Design review of a helical minibinder against UniProt D3E3M2

The surface that the binder covers on the target, the protein with UniProt accession D3E3M2, centres on a helix near the C-terminus, together with the loop leading into it and parts of neighbouring helices. Leucines and tyrosines run through this patch, and many of the residues around them are acidic.

Target sequence: MVELRVNAGNVKNPNVHKIGIIALGSHLENHGPALPIDTDAKIASHIAFQASLESGAKFLGVIYPAHELKEINHGIHVSLEDLTDEIVKVLKSAKKFLRISSVIIVNGHGGNLPIVTTLYDIEERTGLLITLNSKIIESEGPHGGSGELSMAKALGIIDESQVENQTNLEEYGEVGLYMFGEARRNDPNIEEGALDVEENGVYVDDVYGQELLKLAINSVLLDVEKQLDSHYGY

Starting binder, 101 residues: SDEELAEKIEELLERAKELVRRAIELDREGRYEEAFRLYLEAIELLLRALRKLYRALEKEPDPERREELRKEIEELRREIEEYLKRAEELREILWEERAEK

Co-folded model of the target and the binder:
């Protein structure tokens, strides 16, 4: 069996080779007509990849399956248990072959937030220190709204010819999660986002999109620093 | 409402101003990791305020008020760029300090 030179390449810190950065989907969700169904995965993977370039941590790719509340049916999702099991499977393989000791998961999808309740299980089953970074979810605003449109423009994945149709909520009610009445009744943050899109519309600004991406990338880089300090004793 | 939007913008800007003041103090004291964290927190609040300013501009029918909003947006974008640049400089300092040990 070939032996991989896992520490080869440009390294800013000798322990950073032991850190993996992986993006977490979704890639199967409607985001209105202006955004692709894999918007979450493309945004999260860009953030994860850029953080890996700047830090020297290993880029582990993207986990595409995603979780969501049953009352939100804008895409194809899996249970929390199945998502947790998939994360464990991928990270066990990464630990075995790349000799990593910790991972930063860059979450691109709000429906994945319940993973916080299974992080300890993931850590026990993999033997890895896990940090979940959901900064972009916290900063971007409503589903399919201005934040995602602006980042999509910065990344070159927006269909600008469809932006004027993005708030046709009769047809594209997944925007702002507007059509999901039970979810809106159960979560005031979802209700706020739906009302925002309905009342205020959307806009596209690629400079704003770049600033959101930079915020999220630097947040992941801060997580790299924290892992270097607390886990590796540097 | 328009009044609620303006109040939320003012609240965000005030909170961000306090974080920036604290970040600058930490930066001057050489407490770079703490300053870096506070700059990022401030930038997040400023980006939220910027998003709300774009909404205010979209809804504003009065040409003179629209021009005032454009100026506020441009000033805020310059501030965000400056704080992002400083945060990135602090990150580079932190990486250099770690590499020397």
């Amino acid at each position: 069996m070939v032996e991989l030179r896992v520490n080869a390449g440009n390294v800013k810190n000798p322990n950073v080779h032991k850190i993996g950065i992986i993006a977490l989907g979704s890639h199967l969700e409607n985001h209105g007509p202006a955004l692709p169904i894999d918007t979450d995965a493309k945004i999260a993977s860009h953030i994860a990849f850029q953080a890996s370039l700047e830090s020297g941590a290993k880029f582990l790719g993207v986990i595409y399956p995603a979780h969501e509340l049953k009352e939100i049916n804008h895409g194809i999702h899996v249970s929390l248990e199945d998502l947790t099991d998939e994360i464990v499977k991928v990270l066990k393989s990464a630990k075995k072959f790349l000799r990593i000791s910790s991972v930063i998961i860059v979450n691109g999808h709000g429906g994945n937030l319940p993973i916080v309740t299974t992080l300890y299980d993931i850590e026990e089953r993999t033997g890895l220190l896990i940090t979940l970074n959901s900064k972009i979810i916290e900063s971007e605003g409503p589903h399919g709204g201005s934040g995602e449109l602006s980042m999509a423009k910065a990344l070159g994945i927006i269909d600008e010819s469809q932006v004027e149709n993005q708030t046709n909520l009769e047809e594209y009610g997944e925007v702002g999660l507007y059509m999901f009445g039970e979810a809106r009744r159960n979560d005031p943050n979802i209700e706020e986002g739906a009302l925002d899109v309905e009342e205020n519309g959307v806009y596209v600004d690629d400079v704003y999109g770049q600033e959101l991406l930079k915020l999220a990338i630097n947040s992941v880089l801060l997580d790299v620093e924290k892992q270097l300090d607390s886990h590796y004793g540097y | 409402s328009d009044e609620e939007l303006a109040e939320k913008i003012e609240e965000l800007l005030e909170r961000a101003k306090e974080l920036v003041r604290r970040a600058i103090e930490l930066d001057r004291e050489g407490r770079y990791e703490e300053a870096f964290r506070l700059y990022l927190e401030a930038i997040e609040l400023l980006l939220r305020a910027l998003r709300k300013l774009y909404r205010a501009l979209e809804k504003e029918p009065d040409p003179e008020r629209r021009e005032e909003l454009r100026k506020e947006i441009e000033e805020l974008r310059r501030e965000i760029e400056e704080y992002l640049k400083r945060a990135e400089e602090l990150r580079e300092i932190l990486w250099e300090e770690r590499a020397e040990k």

All structures and binding outcomes here are computed, and none has been checked by experiment.

At the start, the binder's second helix lays Phe36, Leu40 and Leu47 along a strip of the target that includes Leu222, Leu215 and Tyr208. Its third helix adds Trp95 and salt bridges from Arg77, Arg91 and Arg98. Mutations are always in the binder, and each design is made from and compared with the parent sequence, meaning the best one so far.

The first design combines R55E and E58R in the second helix. Arg55 forms a salt bridge with target Asp196 and rests against Asp196's neighbour Asn200, while Glu58 has no stable contact. Predicted binding is on par with that of the parent sequence. Glu55 hydrogen bonds to target Asn200 but sits near the like charge of Asp196, and Arg58 reaches target Tyr203 and the backbone of Asn200. Gains and losses may cancel, and neither mutation is kept.

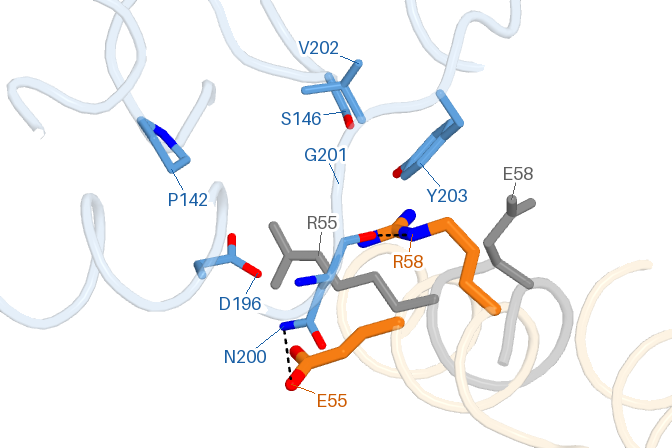
R55E and E58R near target Asp196, Asn200 and Tyr203, with old side chains in gray, new ones in orange and target residues in blue. The close-ups each come from a single predicted structure, whose polar contacts are dashed; the discussion ignores those that don't recur across predictions.

K59E reverses the charge of a second-helix lysine that hydrogen bonds to target Asn200. Computed binding comes out about equal to that of the parent sequence. Glu59 cannot be placed reliably, but the result suggests that the lysine's hydrogen bond contributes little. Lys59 stays.

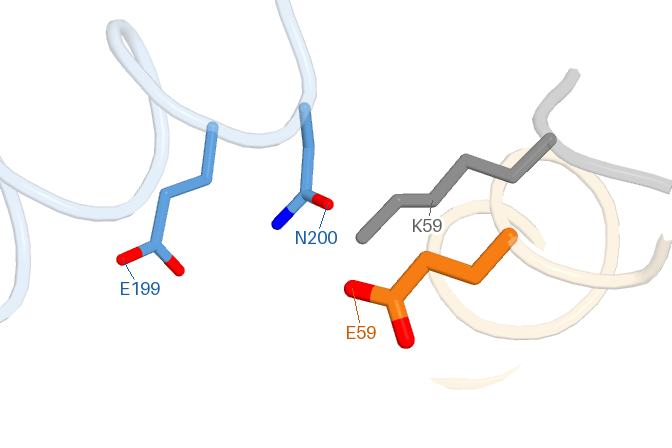
K59E beside target Glu199 and Asn200.

E88L replaces a third-helix glutamate that only grazes target Lys214 and Asn218. The interface is predicted to become weaker, so Glu88 stays. The leucine's position is uncertain and contacts do not explain the loss, although these polar neighbours may suit a polar side chain better.

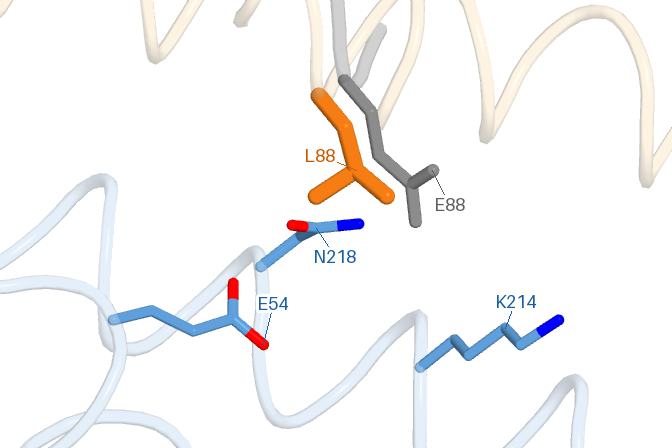
E88L with target Glu54, Lys214 and Asn218.

The next design carries Y54S, R55Q and E81A. In the second helix, Tyr54 lies against target Tyr203 and hydrogen bonds to Asp205, and Arg55 pairs with target Asp196. Glu81, in the third helix, has no lasting contact. Predicted binding is far better than that of the parent sequence, and this design takes its place.

Ser54 still touches target Tyr203, while Gln55 hydrogen bonds to target Asp196 and lies against Asn200 and Tyr203. Binder Glu58 now meets that tyrosine too. Smaller side chains may let the helix settle against the target loop, but the gain cannot be assigned to any one of the three mutations.

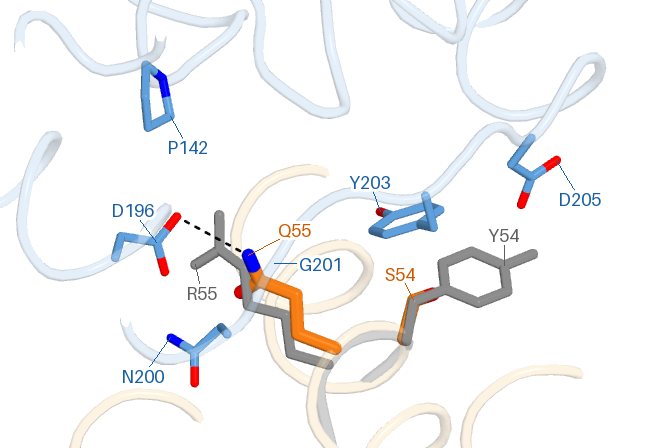
Y54S and R55Q with target Asp196, Asn200, Tyr203 and Asp205.

E44H changes a second-helix glutamate that forms a salt bridge with target Lys135, hydrogen bonds to Ser139 and touches Leu215, but also lies near the target's Glu138. Modelled binding comes out about equal, and Glu44 is retained. His44 keeps the hydrogen bond and rests on target Glu138, so relief from charge repulsion may offset the lost salt bridge.

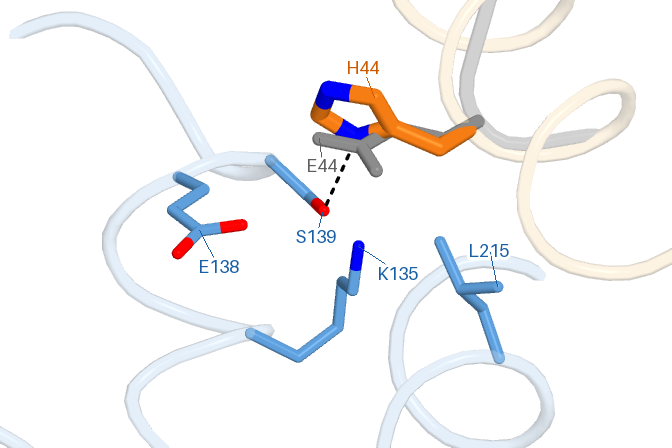
E44H among target Lys135, Glu138, Ser139 and Leu215.

R37E alters a second-helix arginine that leans on target Leu222. The interface is expected to become neither stronger nor weaker. Glu37 keeps that contact and adds a salt bridge to target Lys226, which may be worth little where water competes for both charges. The mutation is not carried forward.

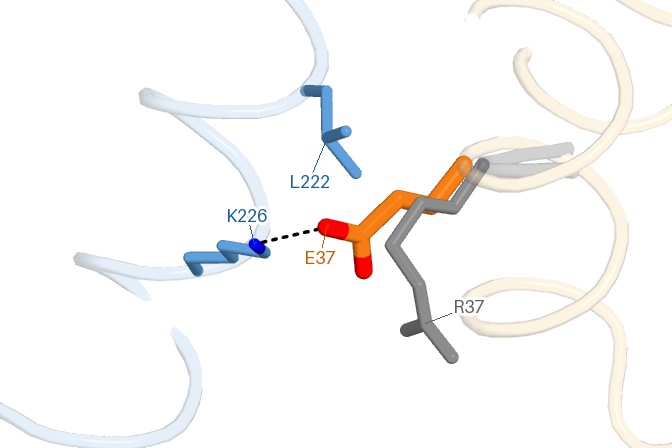
R37E beside target Leu222 and Lys226.

L84M replaces a third-helix leucine that, in the parent sequence, touches target Glu211 and Lys214. Predicted binding is slightly better, and the mutation is kept. Met84 contacts target Lys214 and Leu215, while binder Leu50 now meets target Tyr208 and binder Glu88 hydrogen bonds to target Asn218. The longer, more flexible methionine probably reaches the hydrophobic strip more easily.

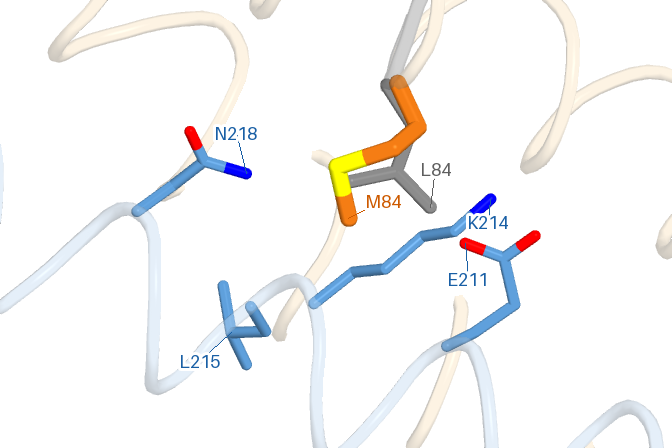
L84M with target Glu211, Lys214, Leu215 and Asn218.

R37E is then made in the new parent sequence, where Arg37 touches target Leu222 and sits near the positive charge of Lys226. Computed binding comes out about equal. Glu37 again pairs with that lysine, so even turning repulsion into attraction seems to matter little here. Arg37 stays.

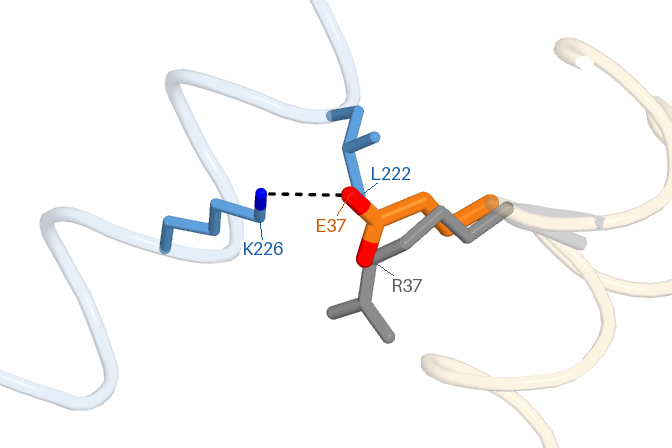
R37E in the Met84 background, with target Leu222 and Lys226.

E96A removes a third-helix charge that has no stable contact with the target. The predicted interface becomes neither stronger nor weaker, and the mutation is dropped. Ala96 does not engage the target either, which probably explains the result.

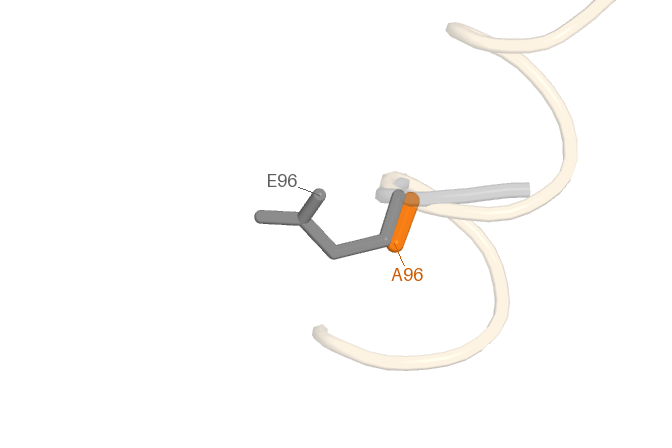
E96A, with no target residue close enough to be drawn.

I73V shortens another third-helix residue with no consistent partner on the target. Modelled binding is on par with that of the parent sequence, which is retained. Val73 also stays out of the interface. Contacts shift elsewhere without evident cost, with binder Arg51 trading its salt bridge to target Asp196 for a hydrogen bond to target Tyr208.

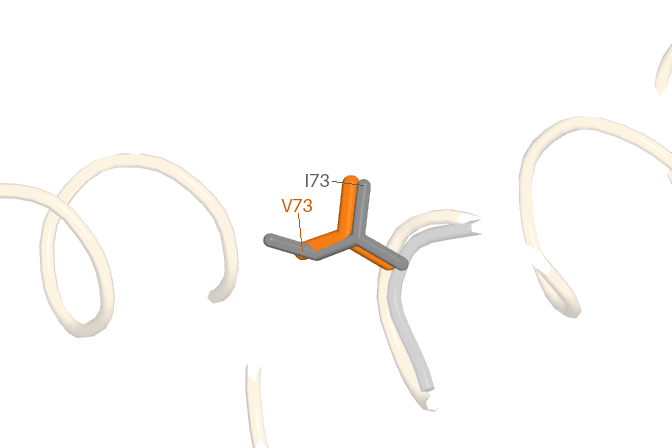
I73V, with no target residue near enough to show.

R48K, R77N and E92Q come together in the next design. Arg48, in the second helix, only brushes target Glu138. In the third helix, Arg77 forms a salt bridge with target Asp205 and lies on Val207, while Glu92 has no firm contact. Predicted binding comes out far weaker, and all three mutations are discarded.

Lys48 hydrogen bonds to the backbone of target Glu138, but neither Asn77 nor Gln92 holds on to the target. The salt bridge from binder Arg51 to target Asp196 also goes, as does the packing of binder Leu50 and Glu58. Losing Arg77 is the most plausible cause, since asparagine is short and uncharged, but no design tests that mutation alone.

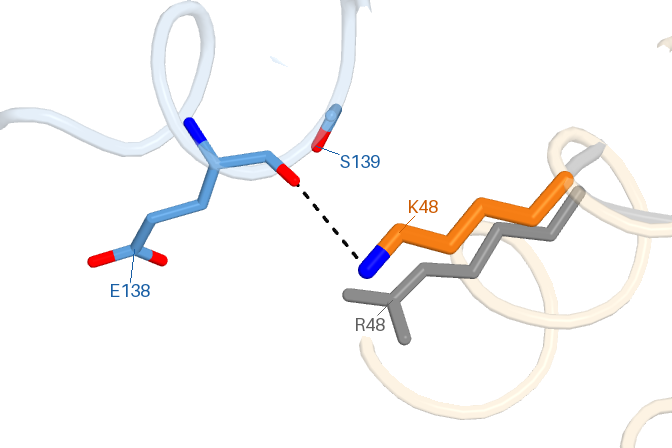
R48K beside target Glu138 and Ser139.

Another design pairs E58R with I73V. Glu58 rests against target Tyr203, and Ile73 lies outside the interface. The interface is predicted to become slightly stronger, and both mutations enter the parent sequence. Arg58 keeps the tyrosine contact and adds a hydrogen bond to the backbone of target Val202, while Val73 still has no stable contact.

Because I73V alone makes no clear difference, Arg58 is the likelier source of the gain: arginine can donate a hydrogen bond to a backbone carbonyl, whereas glutamate cannot. In the first design, any such benefit may be masked by Glu55 or by the different background.

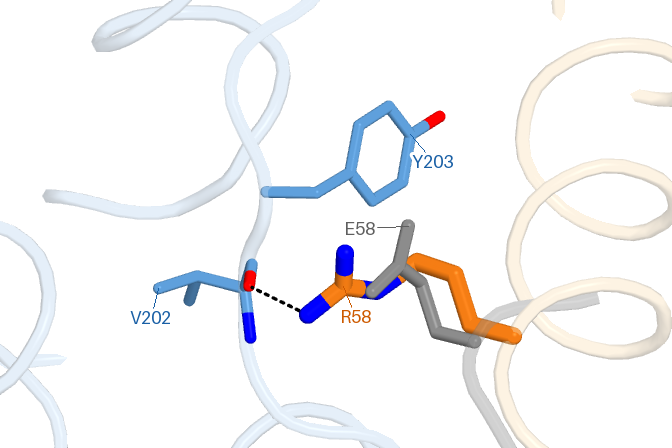
E58R with target Val202 and Tyr203.

R98V changes a residue near the end of the third helix, where arginine forms salt bridges with target Glu225 and Asp229 and touches Leu228. Predicted binding is on par with that of the parent sequence, so Arg98 stays. Val98 instead lies against target Asn13 and Tyr234, with a backbone hydrogen bond to the latter. These contacts may compensate, or the salt bridges may simply add little.

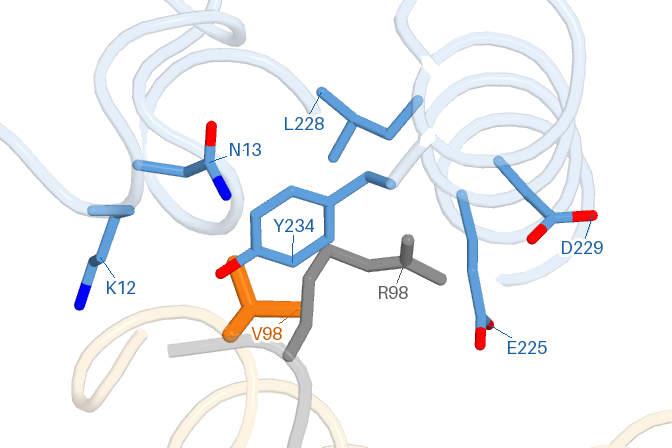
R98V with target Asn13, Glu225, Leu228, Asp229 and Tyr234.

Q55N shortens the glutamine that hydrogen bonds to target Asp196 and touches Asn200. Computed binding comes out about equal, and Gln55 is retained. Asn55 no longer reaches the aspartate, while binder Arg58 gains a hydrogen bond to the backbone of target Asn200. As with Glu55 earlier, a bond from this position to target Asp196 appears dispensable.

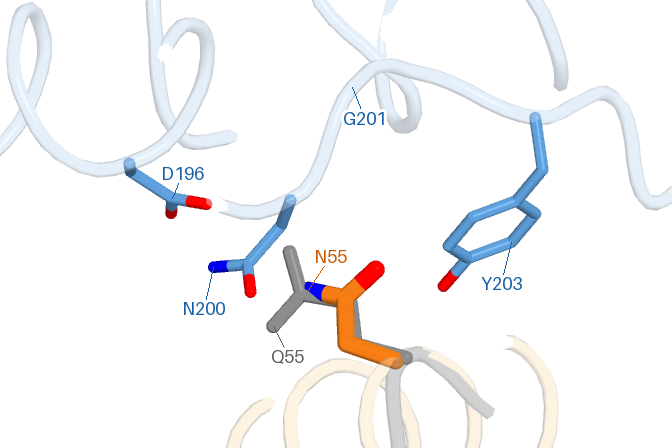
Q55N near target Asp196, Asn200, Gly201 and Tyr203.

The best design overall carries Y54S, R55Q, E58R, I73V, E81A and L84M. It is predicted to bind far better than the starting binder, and its interface is modelled with confidence.

Final sequence: SDEELAEKIEELLERAKELVRRAIELDREGRYEEAFRLYLEAIELLLRALRKLSQALRKEPDPERREELRKEVEELRREIAEYMKRAEELREILWEERAEK

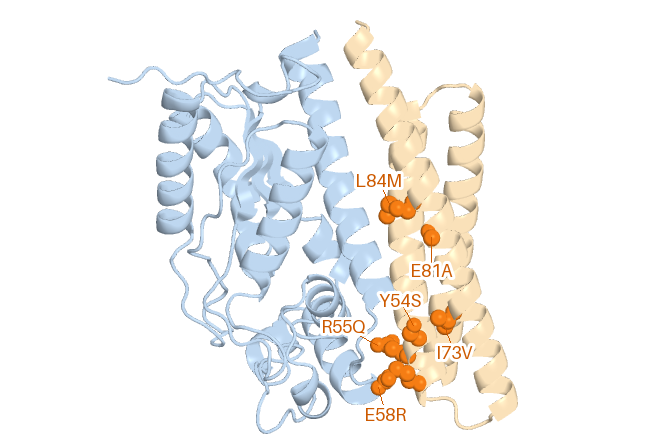
The whole final complex, with the target in pale blue, the binder in pale orange and side chains that differ from the start as orange spheres.

The predictions favor a binder that covers the target's strip of Tyr208, Leu212, Leu215 and Leu222 with hydrophobic side chains, here Phe36, Leu40, Leu47, Leu50 and Met84. Only position 84 is varied among these, and methionine has a slight edge over leucine. On either side, binder Arg51, Arg77 and Arg91 pair with target Asp196, Asp205 and Glu54 respectively, and binder Trp95 lies against target Ser55 and Glu225. Facing the loop around target Tyr203, the favored combination is a small residue at binder position 54, a neutral amide at 55 and arginine at 58, though the large gain belongs jointly to Y54S, R55Q and E81A.

The predictions argue against leucine at binder position 88 and, less certainly, against giving up Arg77. The single mutations at binder positions 37, 44, 59, 73, 96 and 98 leave predicted binding about the same, so adjusting peripheral charges appears to offer less than fitting the target's loop and hydrophobic strip.